# Reading a nanobody interface, one mutant at a time

Our starting design is a 122-residue nanobody, and its target is a ROXA-like winged helix domain-containing protein from a Pseudomonadota bacterium.

Target sequence: MLAEAGVLNRHPASRFAFAKNSENTLLFIDGEDYEVGAEFAKALCRQRQIDLDALIEIADDDELQFIIELYNQGKIYFES

Starting nanobody: QVQLVESGGGLVQAGASLRLSCAASGSTSNVFVLAMGWYRQAPGKQRELVAAINIIGRYINYADSVKGRFTISRDRAKNMVYLQMNSLKPEDTAVYYCNFRGLVDRREEESWGQGTQVTVSS

Folding the sequences together gives this model.
Amino acid sequence: MLAEAGVLNRHPASRFAFAKNSENTLLFIDGEDYEVGAEFAKALCRQRQIDLDALIEIADDDELQFIIELYNQGKIYFES
Amino acid sequence: QVQLVESGGGLVQAGASLRLSCAASGSTSNVFVLAMGWYRQAPGKQRELVAAINIIGRYINYADSVKGRFTISRDRAKNMVYLQMNSLKPEDTAVYYCNFRGLVDRREEESWGQGTQVTVSS
């Protein structure tokens, strides 16, 4: 059987941070910045191991696509 | 690699029901499932989408021709996807294929089953 993922981990070698202003939130990953929702940025930055079902619930479609991009870049990985 | 095995096909009369099952398995772990679904291909035609569950956009998509008659569902614990096919019509006759897309072993992967024949007689 497949071991389906339940947890998203930030790769230890990648640096994640965010900054908010009154209108938008920037997520910084390894020196690149991305405009994302505040709740998404908080979920990725405030904990190393993220409950995947919870993240999917708060993320919009662009943010879910962004998770795929981060995975492909080796900046996150999954655990069951 | 994710492996898919379909079952539940057969020969039925128009108006009958069938339930297709697809068992997903693999030699890898920590799979993030992006989509699972069913496609079909009738002789001489291109493979077409029937129904899919997509994580991106949180969509269950159905082909217009099957809306209201077919229902896709997924059992995550068992790594199964099902297609409940009600009110079957002769035009539903096709080989039905299970499809998987996901993130596996640091790559995006698409996998297909071998297919199961559904034949609906008049």
């Amino acid at each position: 059987m497949l071991a389906e993922a339940g947890v998203l981990n930030r790769h230890p070698a990648s640096r994640f941070a965010f900054a908010k202003n009154s209108e938008n939130t920037l997520l910084f990953i390894d020196g690149e910045d991305y405009e994302v929702g505040a709740e998404f940025a908080k979920a990725l930055c405030r904990q190393r191991q993220i409950d995947l079902d919870a993240l999917i619930e708060i993320a919009d479609d662009d943010e879910l696509q962004f998770i795929i991009e981060l995975y492909n870049q080796g900046k996150i990985y999954f655990e069951s | 690699q994710v492996q898919l095995v379909e079952s539940g096909g057969g020969l039925v009369q128009a108006g009958a029901s069938l339930r297709l099952s697809c068992a997903a398995s693999g030699s890898t772990s920590n799979v993030f499932v992006l989509a699972m679904g069913w496609y079909r291909q009738a002789p001489g035609k291109q493979r077409e989408l029937v129904a899919a569950i997509n994580i991106i956009g949180r969509y269950i998509n159905y082909a217009d021709s099957v809306k209201g008659r077919f229902t896709i569902s997924r059992d995550r614990a068992k790594n199964m996807v099902y297609l409940q096919m009600n009110s079957l019509k002769p035009e539903d006759t096709a080989v039905y294929y299970c499809n998987f897309r996901g993130l596996v072993d640091r790559r995006e992967e698409e996998s297909w089953g071998q297919g199961t024949q559904v034949t609906v007689s008049s």

Numbering runs sequentially along each chain, without an antibody numbering scheme. All complexes here are computed models, so the binding outcomes are predictions rather than measurements.

The binder's CDR1 pairs backbone to backbone with the target's N-terminal segment and sets Phe32 against a hydrophobic surface. CDR2 lies against the helical face, reaching target Asp61, while CDR3 gathers around target Tyr71. From the framework, Arg74 and Arg76 form salt bridges with target Glu4.

## 1. R58Q

Binder Arg58, in CDR2, forms a salt bridge with target Asp61 and hydrogen bonds to the backbone of target Ile56 and Ala59. The R58Q mutant is predicted to bind less strongly than the starting design, which remains the running best.

Gln58 makes no lasting contact. Shorter and uncharged, it probably cannot stand in for a guanidinium group serving an acid and two carbonyls.

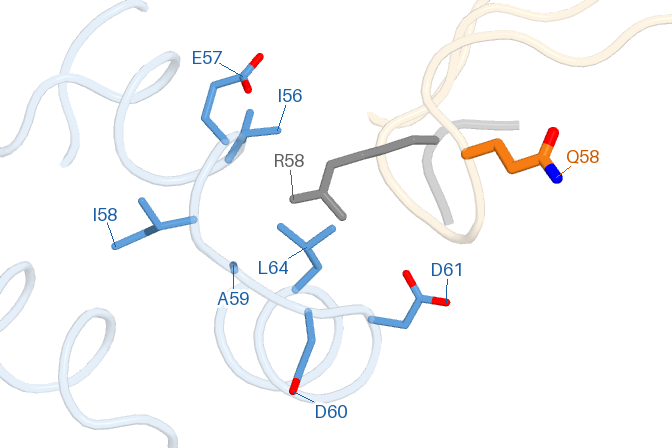
R58Q near target Ile56, Ala59 and Asp61, with the old side chain gray, the new one orange and target residues blue. The close-ups each come from a single predicted structure, whose polar contacts are dashed; a bond that most other predictions lack is treated as absent in the text.

## 2. I56W and L103M

Binder Ile56, in CDR2, rests on target Ile68, and CDR3's Leu103 touches target Ile68, Tyr71 and Phe78. Introduced together, these replacements loosen predicted binding.

Trp56 lies on target Leu52, Ile56 and Leu64, while Met103 loses Phe78. Binder Arg58 and Tyr59 gain contacts, but Phe32 and Ile55 both lose target Ile56. The large indole may displace its neighbours, though we cannot separate the two replacements.

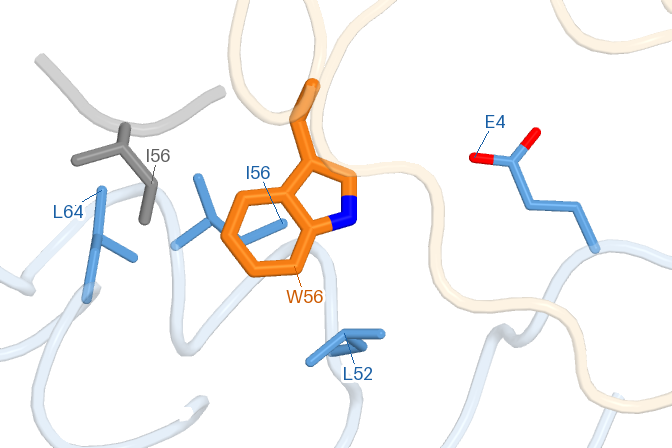
I56W near target Leu52, Ile56 and Leu64, with the old binder laid onto the new pose.

## 3. L103Q

Here only binder Leu103 changes, at its seat on target Ile68, Tyr71 and Phe78. With L103Q in place, the binder is predicted to fall far below the running best.

The model finds no reliable binding arrangement. Burying a polar amide among these hydrophobic side chains is probably costly.

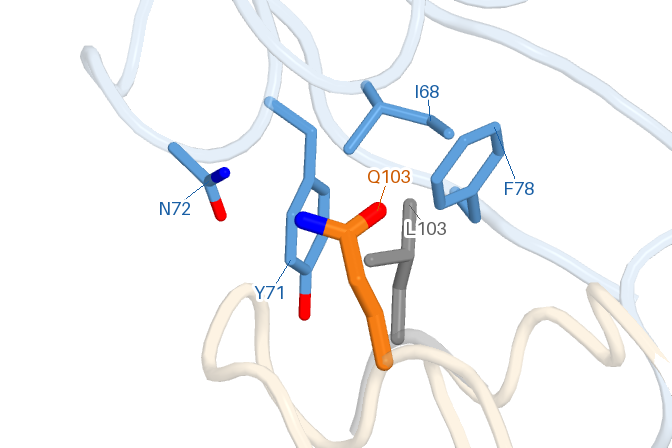
L103Q overlaid on the earlier pose, near target Ile68, Tyr71 and Phe78.

## 4. L103I

Binder Leu103, with the same three partners, now becomes its isomer. For L103I, predicted binding moves downward.

Ile103 keeps target Tyr71 and Phe78 but loses Ile68. Elsewhere, binder Arg106 gains target Tyr77, and Phe32 loses target Ile56. Hydrophobicity alone seems insufficient: branching nearer the backbone changes which surfaces the side chain reaches.

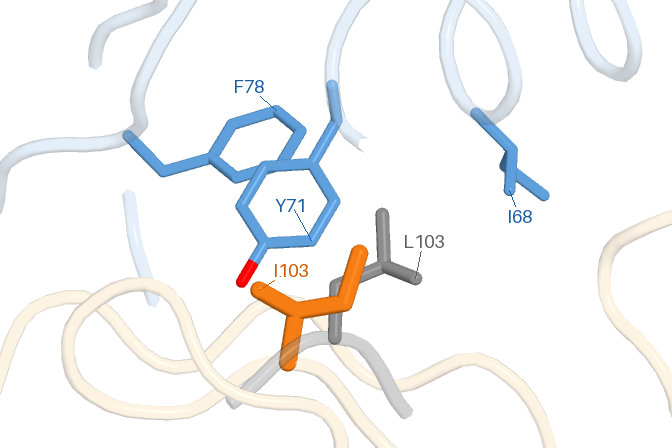
L103I beside target Ile68, Tyr71 and Phe78.

## 5. F32P

Binder Phe32, in CDR1, nestles against target Leu52, Ile56 and Phe78. The thing to know about F32P is that it greatly weakens the modelled interaction.

No dependable pose emerges. Proline removes the aromatic ring and constrains the backbone, and either change could undermine this contact.

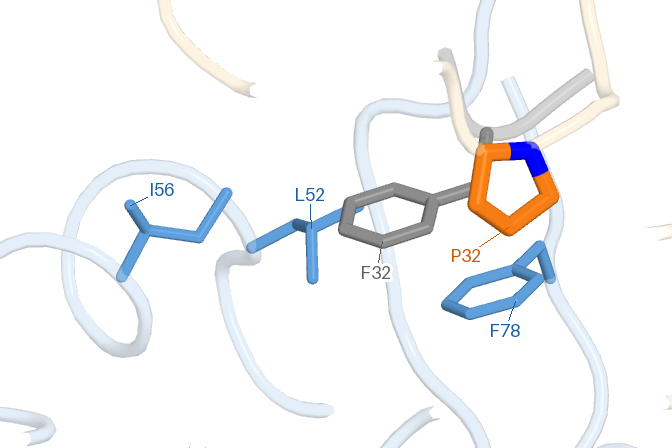
F32P overlaid on the earlier pose, near target Leu52, Ile56 and Phe78.

## 6. R107Y

Binder Arg107, in CDR3, only grazes target Tyr71. On checking R107Y, we find predicted affinity down.

Tyr107 also merely brushes Tyr71. Binder Arg76 gains packing against target Glu4, while binder Ile56 loses target Ile68. The local contacts do not explain the decline, although that distant loss may contribute.

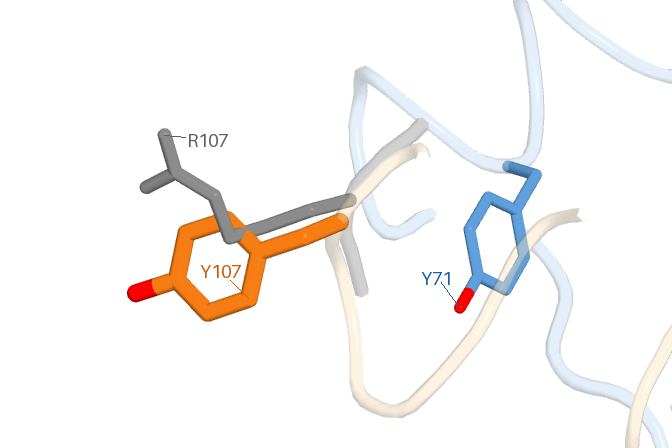
R107Y near target Tyr71.

## 7. F32Y and R106M

Binder Phe32 sits on target Leu52, Ile56 and Phe78, and CDR3's Arg106 hydrogen bonds through its backbone to target Tyr71. The double mutant is predicted to bind far less strongly than the running best.

Its placement is too uncertain to read contacts from. A tyrosine hydroxyl may be unwelcome in a nonpolar site, but R106M could also be responsible.

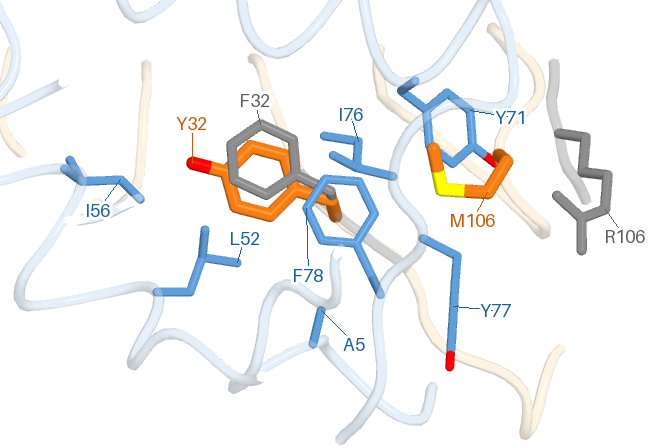
F32Y and R106M overlaid on the earlier pose, near target Leu52, Ile56, Tyr71 and Phe78.

## 8. N30P

Binder Asn30, in CDR1, pairs its backbone with target Ala3, touches Phe78 and Glu79, and hydrogen bonds to Ser80. Engineered into the running best, N30P tightens predicted binding and is carried forward.

Pro30 gives up those hydrogen bonds and packs against target Ala5, Phe78 and Glu79. Binder Ser27 now pairs with the Ala3 backbone, and Ser25 meets target Met1. Proline plausibly stiffens the loop in a useful shape while adding nonpolar surface.

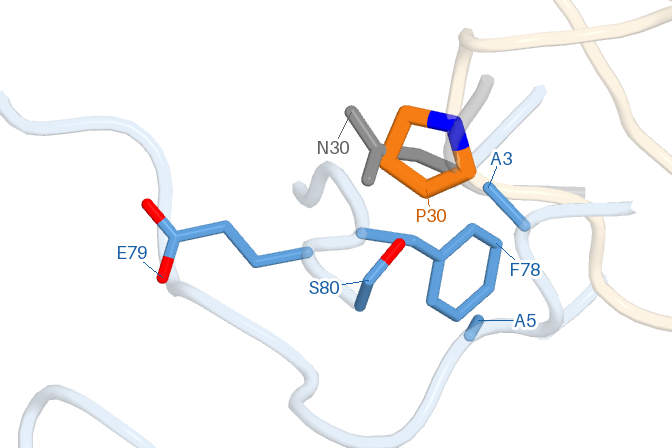
N30P among target Ala3, Ala5, Phe78, Glu79 and Ser80.

## 9. R107Q

We return to binder Arg107 and its glancing contact with target Tyr71. With R107Q in place, the binder is predicted to roughly match the running best, and the replacement is not kept.

Gln107 makes a backbone hydrogen bond to Tyr71, with no evident net benefit. Arginine's charge appears dispensable here.

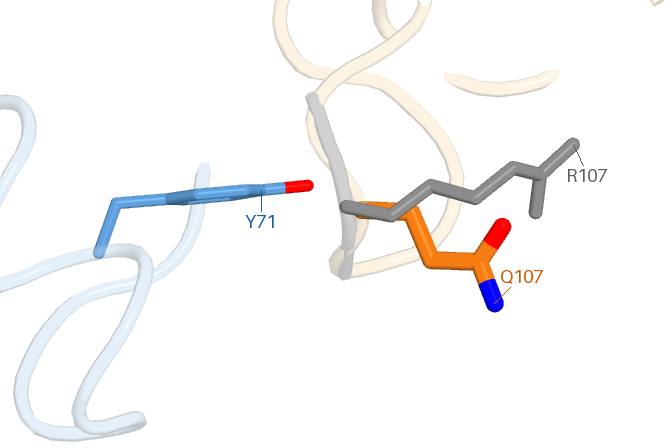
R107Q near target Tyr71.

## 10. V31T

Binder Val31, in CDR1, touches target Leu2 and pairs its backbone with Ala3 and Ala5. For V31T, predicted binding drops steeply.

The model cannot place this mutant with confidence. Threonine has nearly valine's shape, so polarity is the likely problem: a hydroxyl replaces a methyl beside Leu2 and may also disturb the backbone pairing.

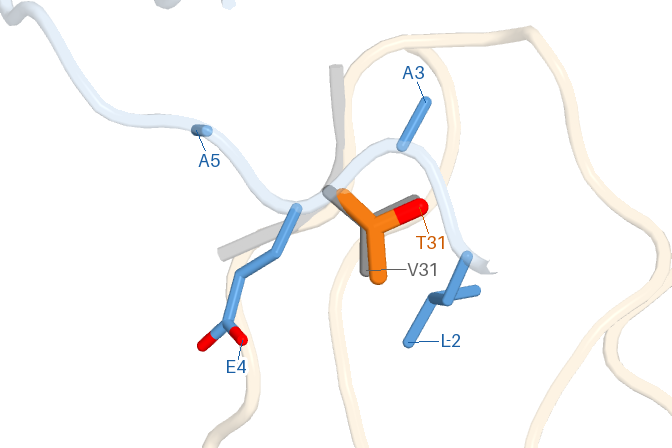
V31T near target Leu2, Ala3, Glu4 and Ala5.

## 11. I55L

In the running best, CDR2's Ile55 leans on target Leu64. The point about I55L is that it strengthens the modelled interaction, giving a new running best.

Leu55 has the same partner, so the contacts alone do not explain the gain. Moving the branch point outward may allow a closer fit or ease strain in the loop.

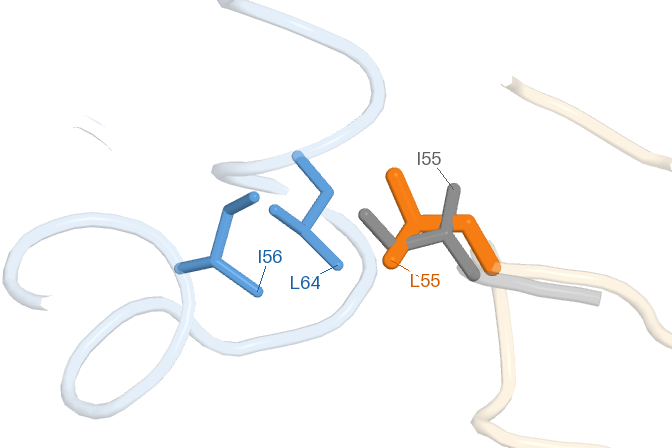
I55L beside target Ile56 and Leu64.

## 12. D105N and E108D

In the binder's CDR3, Asp105 now only skims target Tyr71, and Glu108 has no persistent partner. Checking this pair shows lower predicted affinity.

Asn105 makes a backbone hydrogen bond to Tyr71, and Asp108 brushes target Asn72. Meanwhile, binder Ile56 loses target Leu64, and binder Gly57 loses its backbone hydrogen bond to target Asp61. Those CDR2 losses may outweigh the local gains.

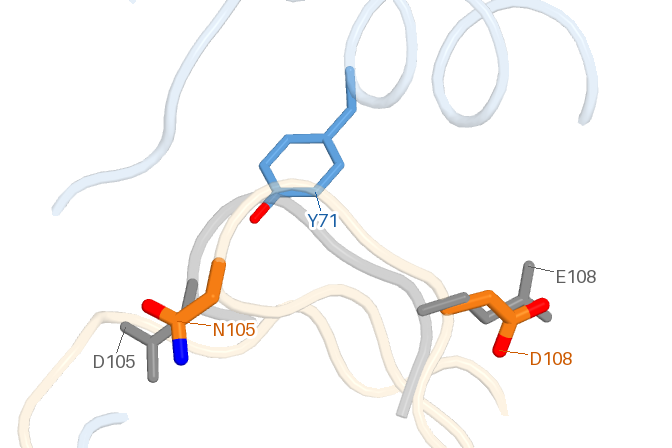
D105N and E108D, with target Tyr71 drawn.

## 13. D105N

Now binder Asp105, at the edge of target Tyr71, changes alone. This mutant is predicted to bind much less strongly than the running best.

Again the Tyr71 hydrogen bond appears and binder Gly57 lets go of target Asp61. Aspartate's charge may help organize CDR3. E108D seems to soften the loss in the double mutant, but the contacts do not show how.

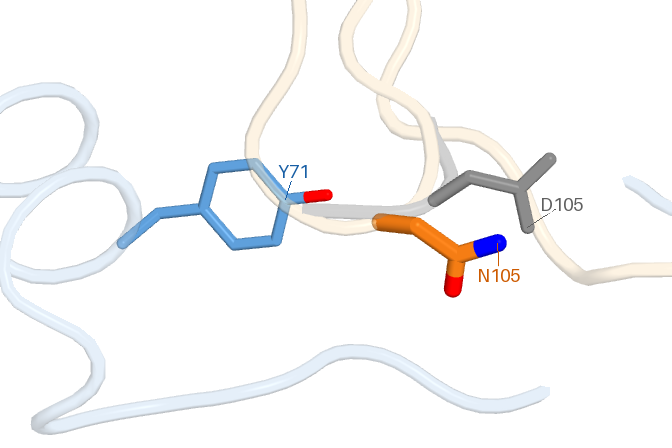
D105N near target Tyr71.

## 14. R58Y

Binder Arg58 still holds target Asp61 and the backbone of target Ile56 and Ala59. Built into the running best, R58Y loosens predicted binding.

Tyr58 packs against target Ile56 but makes none of the polar contacts. As with glutamine, losing the charged network is the likely cost, and aromatic packing does not seem to repay it.

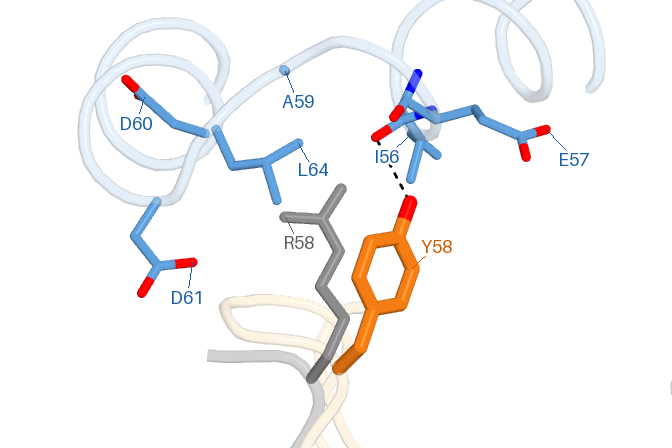
R58Y near target Ile56, Ala59 and Asp61.

## 15. I56S and L103Y

Binder Ile56 covers target Leu64 and Ile68, while Leu103 meets target Ile68, Tyr71 and Phe78. With both replacements in place, the binder is predicted to underperform the running best by a wide margin.

No trustworthy pose results. Serine removes hydrophobic surface and tyrosine may crowd leucine's site, but their separate effects are unknown.

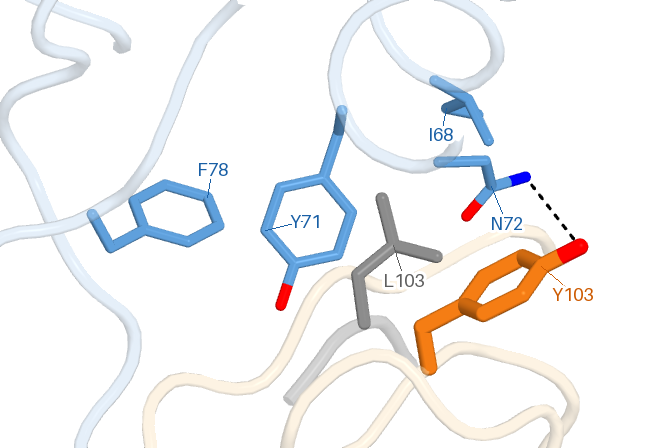
L103Y overlaid on the earlier pose, near target Ile68, Tyr71 and Phe78.

## 16. Y59G and R107Q

Binder Tyr59, in CDR2, has no stable target contact, and Arg107 grazes target Tyr71. For this pair, predicted binding moves upward, and both replacements are carried forward.

Gly59 also lacks a partner, while Gln107 again makes its backbone hydrogen bond to Tyr71. R107Q alone was neutral in an earlier design, which hints that glycine helps, perhaps by relaxing CDR2. However, Y59G is never tested alone, so the gain belongs to the pair.

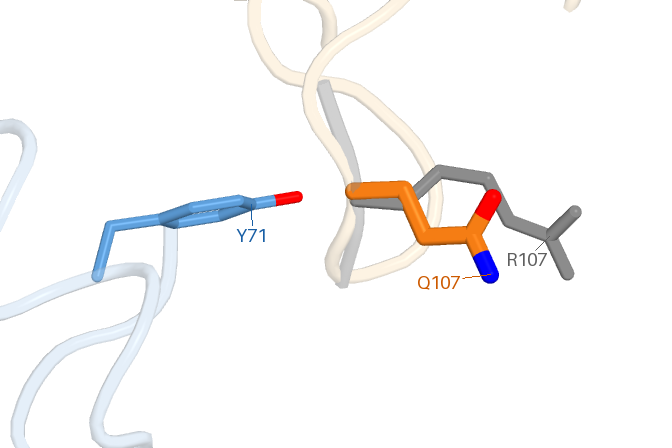
R107Q near target Tyr71.

## 17. F32L and R58Q

Binder Phe32 contacts target Leu52, Ile56 and Phe78. Arg58 retains its polar network around target Asp61 and also touches target Leu64. Together, the replacements sharply weaken the modelled interaction.

The model settles on no convincing pose. R58Q was already unfavorable alone, and leucine may underfill the phenylalanine site, though its own effect is not isolated.

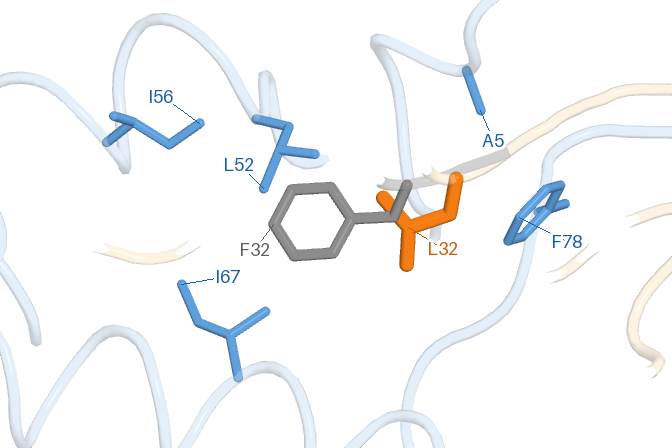
F32L overlaid on the earlier pose, near target Leu52, Ile56 and Phe78.

## What the target asks of a binder

The best design overall is mutant 16, carrying N30P, I55L, Y59G and R107Q. It is predicted to bind far better than the start, with a confidently modelled interface.

Final nanobody: QVQLVESGGGLVQAGASLRLSCAASGSTSPVFVLAMGWYRQAPGKQRELVAAINLIGRGINYADSVKGRFTISRDRAKNMVYLQMNSLKPEDTAVYYCNFRGLVDRQEEESWGQGTQVTVSS

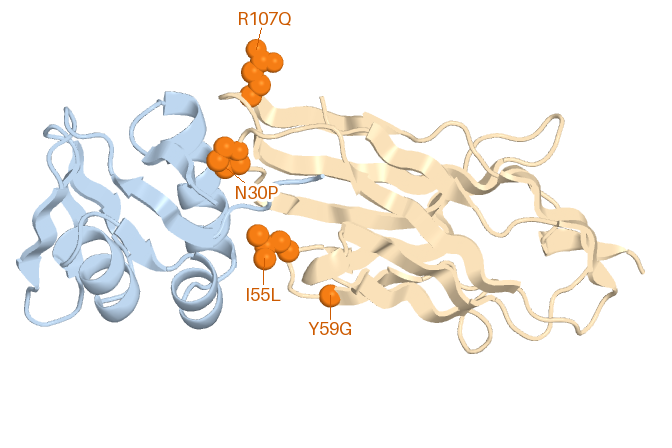
The final complex, with the target pale blue, the binder pale orange and side chains that differ from the start as orange spheres.

The predictions favor closely fitted nonpolar side chains at the centre. Binder Phe32 covers target Leu52, Ile56 and Phe78, and binder Leu103 spans target Ile68, Tyr71 and Phe78. In CDR2, leucine at 55 and isoleucine at 56 suit target Leu64, the latter also reaching Ile68. In CDR1, the models favor proline at 30 and valine at 31, whose backbone pairs with the target's N-terminal segment.

Around this centre, they favor arginine at binder position 58 for target Asp61 and the nearby carbonyls. Framework Arg74 and Arg76 pair with target Glu4, and Arg76 also with Asp53, though neither is varied here. Binder residues 104 to 107 hold target Tyr71 through their backbone, with aspartate preferred at 105 and glutamine at 107 favored in combination with Gly59.

The predictions argue against polar replacements at binder positions 31 and 103, isoleucine at 103, proline at 32, tyrosine at 107, and removing the charge at 58 or 105. Every mutant that changes Phe32 or binder Ile56 also fares worse, although most carry a second replacement.